# Designing a small binder for a CarD family regulator

How can a small protein hold a surface that mixes exposed backbone, oily side chains and charges of both signs? Backbone groups need hydrogen-bond partners, nonpolar groups need a close fit, and charged groups need water or a counter-charge. This is the problem posed by our site, on a CarD family transcriptional regulator from Kroppenstedtia pulmonis.

The target sequence is: MYQVGDKIVYPLHGAGIIEAIEKREVLGVMNDYCIIKMPIGDVKIMIPMEKMENVGIRRIVNAETMESVLRTFHDHTSGSSVSWNQRYRLNMDKMKSGDIYKGAEVIRDLIQVHKEKGLGAGDKKMLDNAMQILISEFVLVMDVTEEKAADMLNQVAYS

The starting design, a 67-residue minibinder, is: MNYPGLTLEVATPEPDPFDPSYWFFAVRVRREDGTVQTFVALAKVPEEEVQARLEEAIEQQVAEFQR

This is the structural model for those sequences.
Amino acid sequence: MYQVGDKIVYPLHGAGIIEAIEKREVLGVMNDYCIIKMPIGDVKIMIPMEKMENVGIRRIVNAETMESVLRTFHDHTSGSSVSWNQRYRLNMDKMKSGDIYKGAEVIRDLIQVHKEKGLGAGDKKMLDNAMQILISEFVLVMDVTEEKAADMLNQVAYS
Amino acid sequence: MNYPGLTLEVATPEPDPFDPSYWFFAVRVRREDGTVQTFVALAKVPEEEVQARLEEAIEQQVAEFQR
């Protein structure tokens, strides 16, 4: 059961804090809405409470798990010769899963592609999104500023 | 719809990839002083009604910003 103050991750959108749970009328329909404040970009997201169980939302990880995730950035990637379309689909499936380790795999693998031959526009967008999601969770897990989280994560990921 | 002193950047509505009967409606609202807030709302809307309901959805979110 989610409550105000809970720190959660919404797959594909990032981490945030539940600011309020309120009845709201949206497009003529009155529902209980969960209002989530994102740490990055002054964003508020309103989700029907009935959807909170079905959209893959999870609580943020602990600091130990986050440190473990950061260590995986330097794991060796197997050099698969899959097509761009298959790689993109596999990476999107990882992003949709909400699994922090799978998100880190997307970041690690796309950085490797960038180093070898550069990224196309779709991959650049996916890498940027994956990094922003991880940064948002890092902010809440480590209780640091967005700027500090971005600096630390970019240093680790690109090292 | 006219909002003096505000600049609105309205995103194209997108279906929720987990349940496409739900759609995201998003707007970024900027005041002249540089204050910015982005609002995103997930709502159940028949696909054929999404565009017709976009202005209503954005109006509701802007009203939230002005509170």

Every structure and outcome here is a computed prediction, and none has been tested in the laboratory. Each variant makes one swap in the current lead, initially the starting design, and replaces that lead only if it is predicted to bind better.

## 1. Y22L

Is Y22L a swap I'd regret ordering? Probably, since predicted binding gets far worse.

In the current lead, Y22 on the binder's second strand rests against target P48 and K51 and hydrogen-bonds to target E50. With leucine, the model cannot place the binder reliably. Losing both the flat ring and the hydroxyl may be the cause.

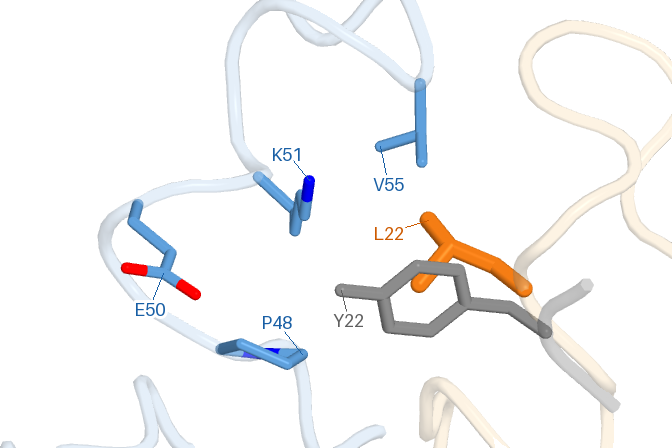
The Y22L swap near target P48, E50 and K51, with the old side chain gray, the new one orange and target residues blue. Throughout, dashed lines are the polar contacts of just the one model drawn; only those that persist from model to model count as bonds in the text.

## 2. T38I

Is T38I predicted to weaken or strengthen the association with the target? It weakens it greatly.

T38, on the binder's third strand, pairs its backbone with target D42 and K44 and touches target V43. Isoleucine keeps only the V43 contact, and binder F18 loses target P11 and K96. The larger side chain seems to upset the strand pairing.

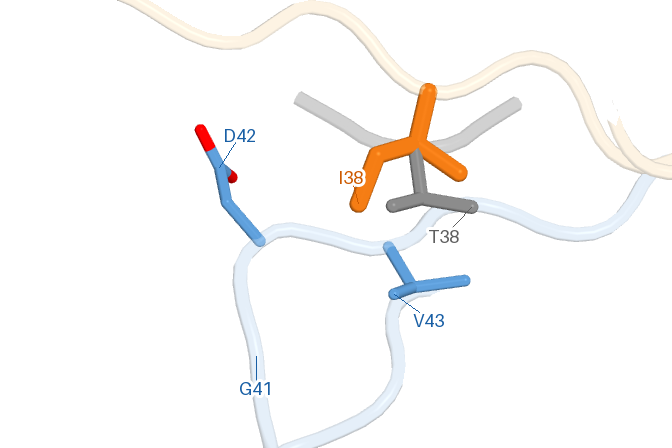
T38I beside target G41, D42 and V43.

## 3. Q37M

Can you tell me whether Q37M should bind more tightly or more loosely than the current lead? Neither; the prediction is about the same.

Binder Q37, also on the third strand, hydrogen-bonds to the backbone of target D42 and touches target K44. Methionine gives up that bond but lies against target K37, D42, V43 and K44. The trade appears even, and the lead stays.

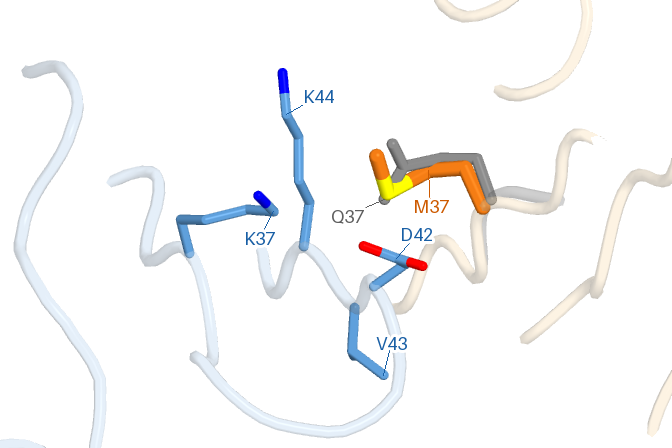
Q37M with target K37, D42, V43 and K44.

## 4. T38F

Would I regret ordering T38F? Probably, as modelled binding falls steeply.

Like isoleucine, phenylalanine still meets target V43 but loses the backbone bonds to target D42 and K44. Binder F39 gains contacts with target V26, L27 and M46, yet these apparently cannot replace a well-paired strand.

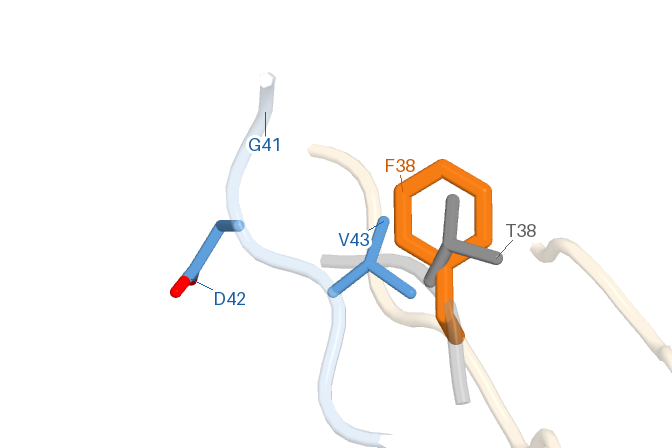
T38F next to target G41, D42 and V43.

## 5. F24L

Does F24L weaken or strengthen the modelled association? It weakens it.

On the binder's second strand, F24 contacts two target rings, Y10 and H13. Leucine reaches only H13, and the nearby binder loop loses contacts made by D16 and F18. A broad aromatic face probably suits this patch better than a shorter, branched group.

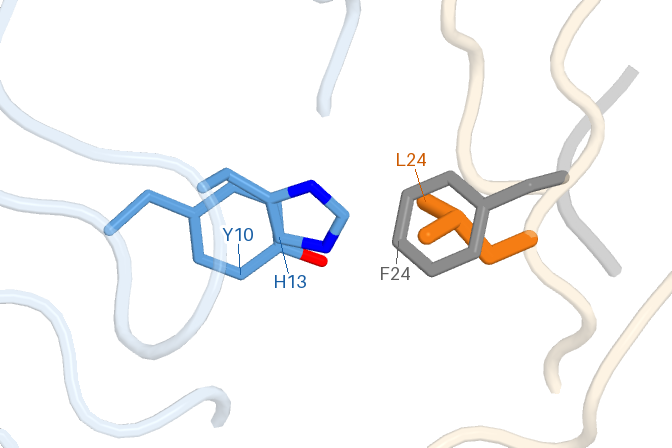
F24L with target Y10 and H13.

## 6. T38N

Is T38N expected to hold the target more tightly or more loosely than the current lead? More loosely, though the drop is smaller than with isoleucine or phenylalanine.

Asparagine touches target V43, but the backbone bonds to target D42 and K44 vanish again. The binder's helix also loses contacts with target L27. Polarity alone seems insufficient; threonine's combination of small size, branching and a hydroxyl may be what supports the pairing.

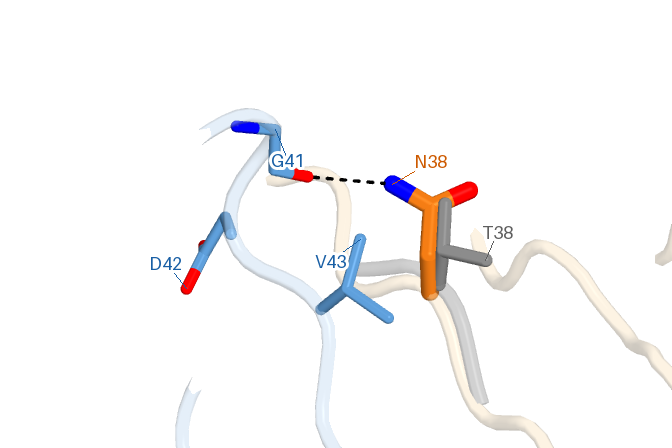
T38N alongside target G41, D42 and V43.

## 7. E56L

Is E56L an order I'd come to regret? Probably; predicted binding gets worse.

E56, on the binder's helix, leans on target L27. Leucine might look like a natural partner, but it only grazes target L27 and G28. Glutamate may fit better because its carbon stem can supply the contact while its charge stays in water.

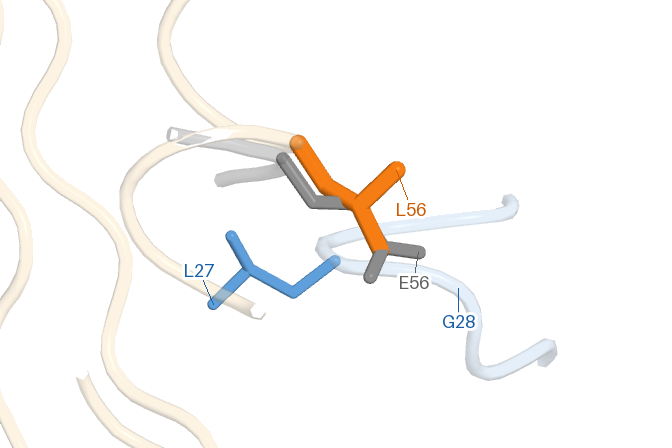
E56L near target L27 and G28.

## 8. E64R

Should E64R weaken or strengthen the association? It is predicted to weaken it sharply.

Near the end of the binder's helix, E64 forms a salt bridge with target R24. Arginine puts two positive charges close together, and binder E56 and Q60 lose their contacts with target L27. Repulsion in place of attraction is the likely cause.

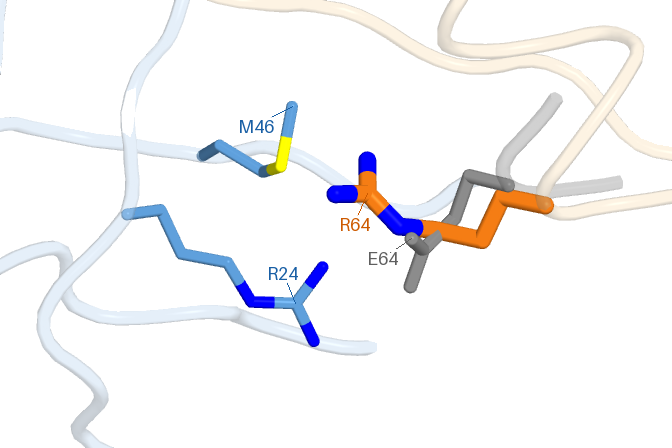
E64R with target R24 and M46.

## 9. Y22I

Would you say Y22I binds more tightly or more loosely than the current lead? Far more loosely, according to the prediction.

As with leucine, no dependable binding arrangement emerges. Neither aliphatic side chain appears to replace tyrosine against target P48, E50 and K51, although these variants cannot separate the value of the ring from that of the hydroxyl.

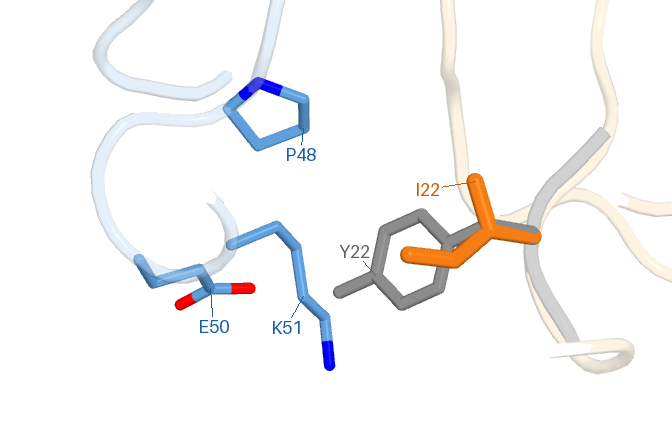
Y22I near target P48, E50 and K51.

## 10. Q37E

Would ordering Q37E be a cause for regret? Not really; predicted binding is about unchanged.

Glutamate trades the hydrogen bond to target D42 for a salt bridge with target K44. Such a pair can gain little when water competes for both charges. Together with methionine, this suggests a tolerant position, and the lead keeps Q37.

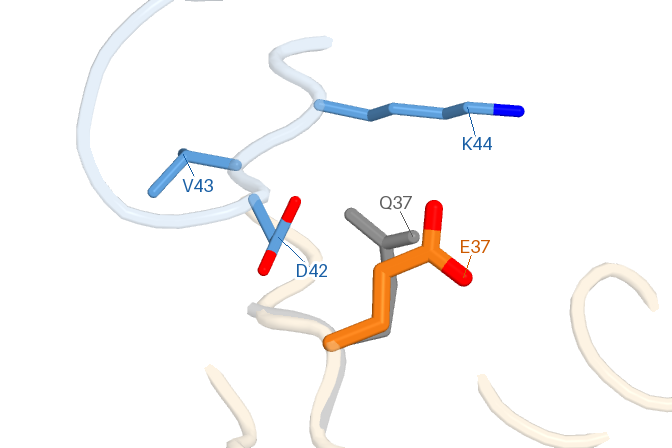
Q37E with target D42, V43 and K44.

## 11. A57V

Does A57V weaken or strengthen the computed association? It does neither to any clear degree.

Alanine and valine both touch target L27 from the binder's helix. With valine, binder F25 loses L27, while binder Q60 moves its hydrogen bond from the backbone of L27 to that of target E25. The extra bulk seems merely to rearrange contacts, and it is not kept.

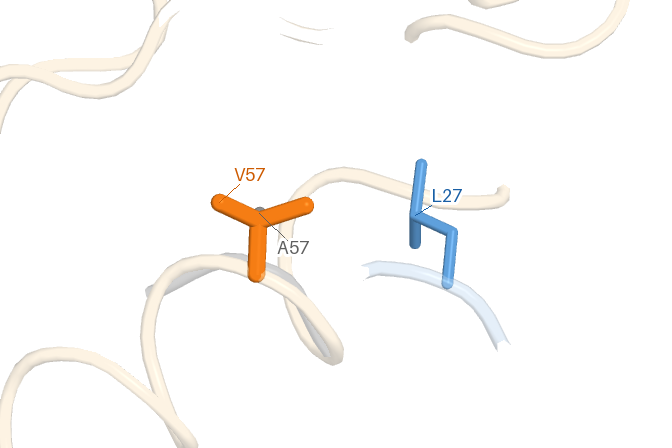
A57V beside target L27.

## 12. F18W

Could you tell me whether F18W is predicted to bind more tightly or more loosely than the current lead? More loosely.

From a binder loop, F18 touches target P11 and K96. Tryptophan keeps both and adds target L12 and V55, but binder Y22 loses target P48. The larger ring may displace its neighbors, so a wider reach need not mean a better fit.

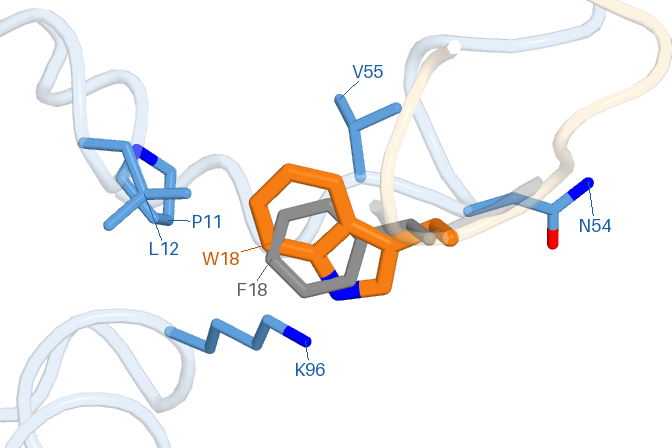
F18W among target P11, L12, V55 and K96.

## 13. V45E

Is V45E one I'd regret ordering? Probably, because predicted binding is much worse.

V45, in a binder loop, only brushes target L27, and glutamate makes no lasting target contact. Binder E56 and A57 also lose L27. A charge here may disturb the nonpolar surroundings of that leucine, or the binder's own packing.

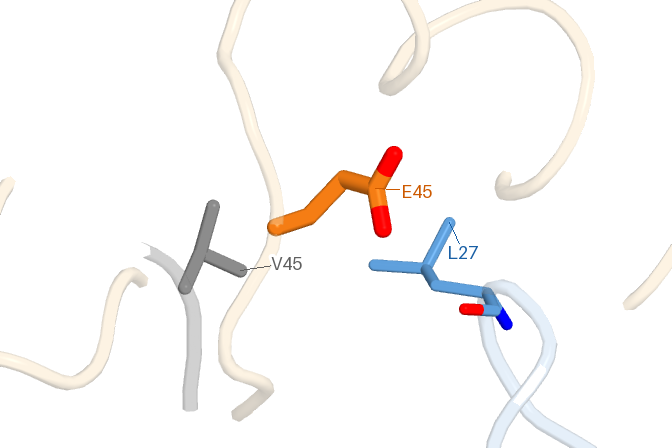
V45E near target L27.

## 14. L42F

Is L42F expected to weaken or strengthen the association? It weakens it.

L42, on the binder's third strand, makes backbone hydrogen bonds to target Y33 and M46 and nestles against target I47, P48 and K51. Phenylalanine keeps the bonds but leaves P48 and reaches target H13 and I45. Binder F24 loses target Y10 and H13, suggesting that the new ring crowds it out, and binder D19 loses its salt bridge to target K51.

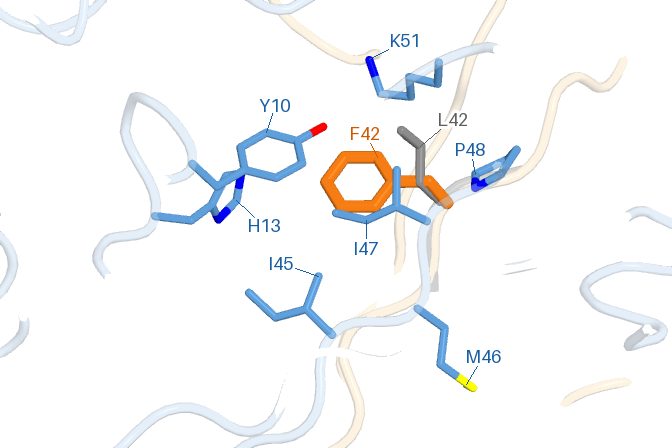
L42F among target H13, I45, I47, P48 and K51.

## 15. Q60I

Should Q60I bind more tightly or more loosely than the current lead? Neither; it is predicted to bind about as well.

On the binder's helix, Q60 touches target V26 and hydrogen-bonds to the backbone of target L27. Isoleucine makes nonpolar contact with both. That plausibly offsets the lost bond, and the lead is unchanged.

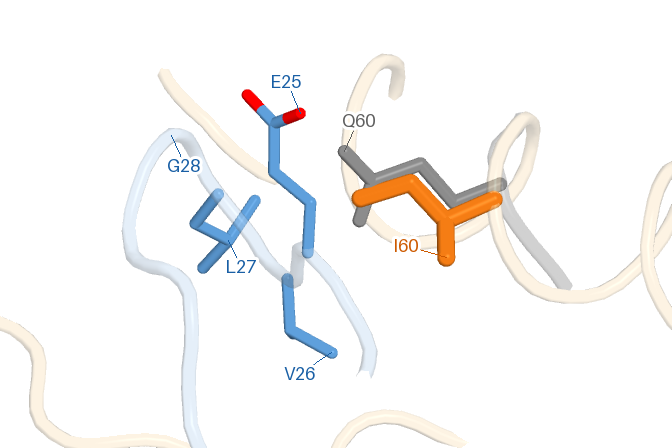
Q60I with target E25, V26, L27 and G28.

## 16. R28N

Might I regret ordering R28N? Probably; computed binding drops by a large margin.

Neither arginine nor asparagine at this position on the binder's second strand keeps steady contact with the target. Binder A57 loses target L27 and binder F18 gains target V55, but these shifts do not explain the result. An effect on the binder's own fold is possible.

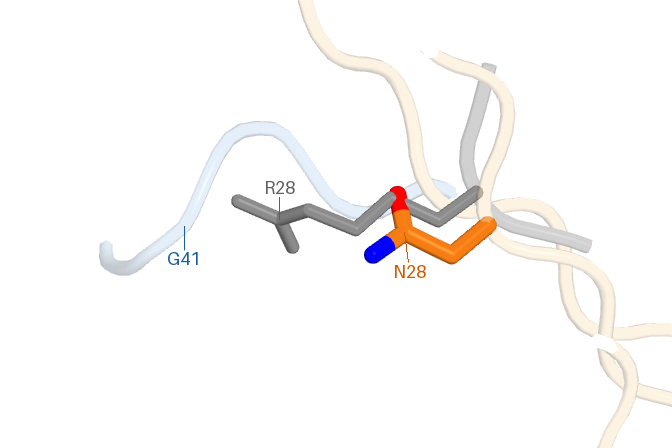
R28N near target G41.

## 17. A41L

Does A41L weaken or strengthen the predicted association? It strengthens it, and this variant becomes the current lead.

A41, on the binder's third strand, scarcely reaches target M46. Leucine extends to target V26, Y33 and M46, probably filling a nonpolar space that alanine leaves open. This apparently outweighs losing the contacts of binder F25 and A57 with target L27, and binder L42's bond to target Y33.

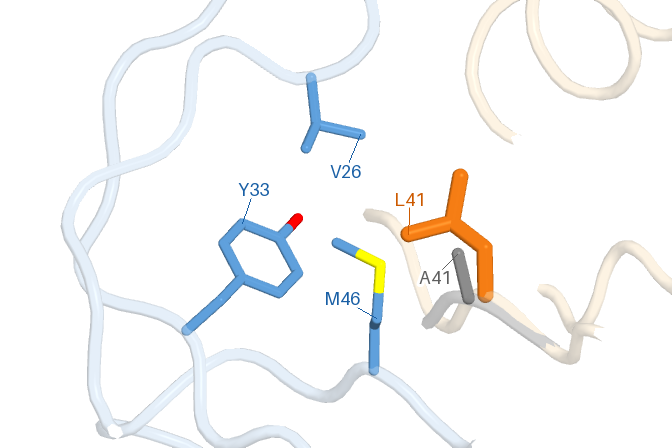
A41L with target V26, Y33 and M46.

## 18. F39I

Would you tell me whether F39I is predicted to bind more tightly or more loosely than the current lead? More tightly, so it is kept alongside A41L.

F39, on the binder's third strand, makes only glancing contact with target K44, whereas isoleucine settles against it. Binder L42 regains its bond to target Y33, although binder Q37 loses its bond to target D42. Isoleucine favors strand geometry, which may help steady this segment.

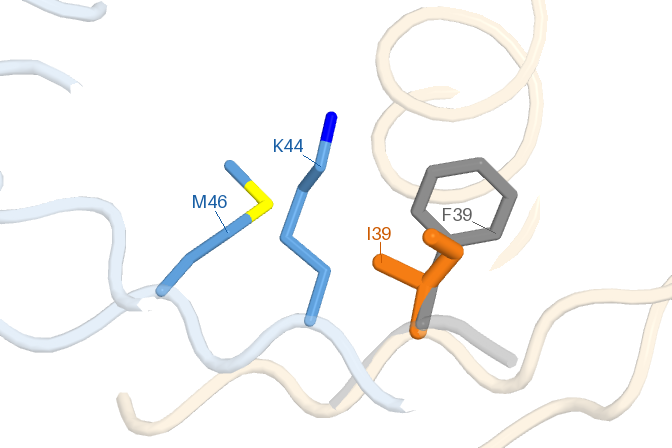
F39I with target K44 and M46.

## What this target wants from a binder

The best design carries A41L and F39I. It is predicted to bind better than the start, and its interface is modelled with confidence.

Its sequence is: MNYPGLTLEVATPEPDPFDPSYWFFAVRVRREDGTVQTIVLLAKVPEEEVQARLEEAIEQQVAEFQR

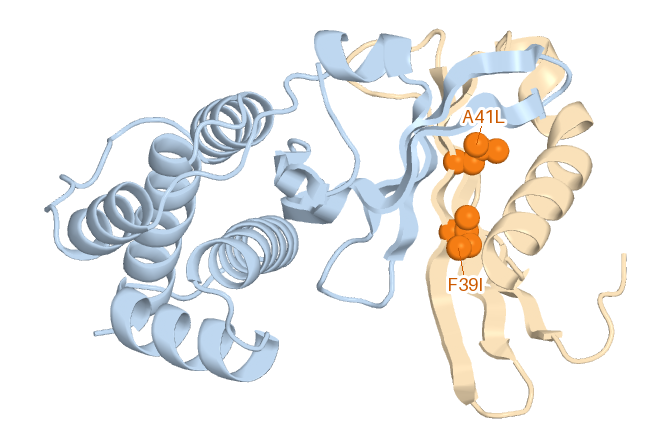
The final complex, with the target pale blue, the binder pale orange and the side chains that differ from the start as orange spheres.

The predictions favor a binder strand whose T38, V40 and L42 pair their backbone with target D42, K44 and M46. Along that strand, they favor threonine at 38, isoleucine at 39 against target K44, leucine at 41 against target V26, Y33 and M46, and leucine over phenylalanine at 42.

Around the strand, they favor the binder's existing aromatics: Y22 at target P48, E50 and K51, F24 at target Y10 and H13, and F18 at target P11, L12 and K96. They also favor an acid at binder position 64, facing target R24 and, in the final model, target K44. Binder D16 and D19 form salt bridges with target K51, though neither is varied here. Binder positions 37, 57 and 60 tolerate the swaps tried.

The predictions argue against aliphatic replacements at binder positions 22 and 24, larger side chains at 18, 38 and 42, a positive charge at 64 and leucine at 56. They also favor keeping binder V45 and R28, even though these hardly meet the target. Added bulk appears to pay where there is room for it and the strand pairing survives.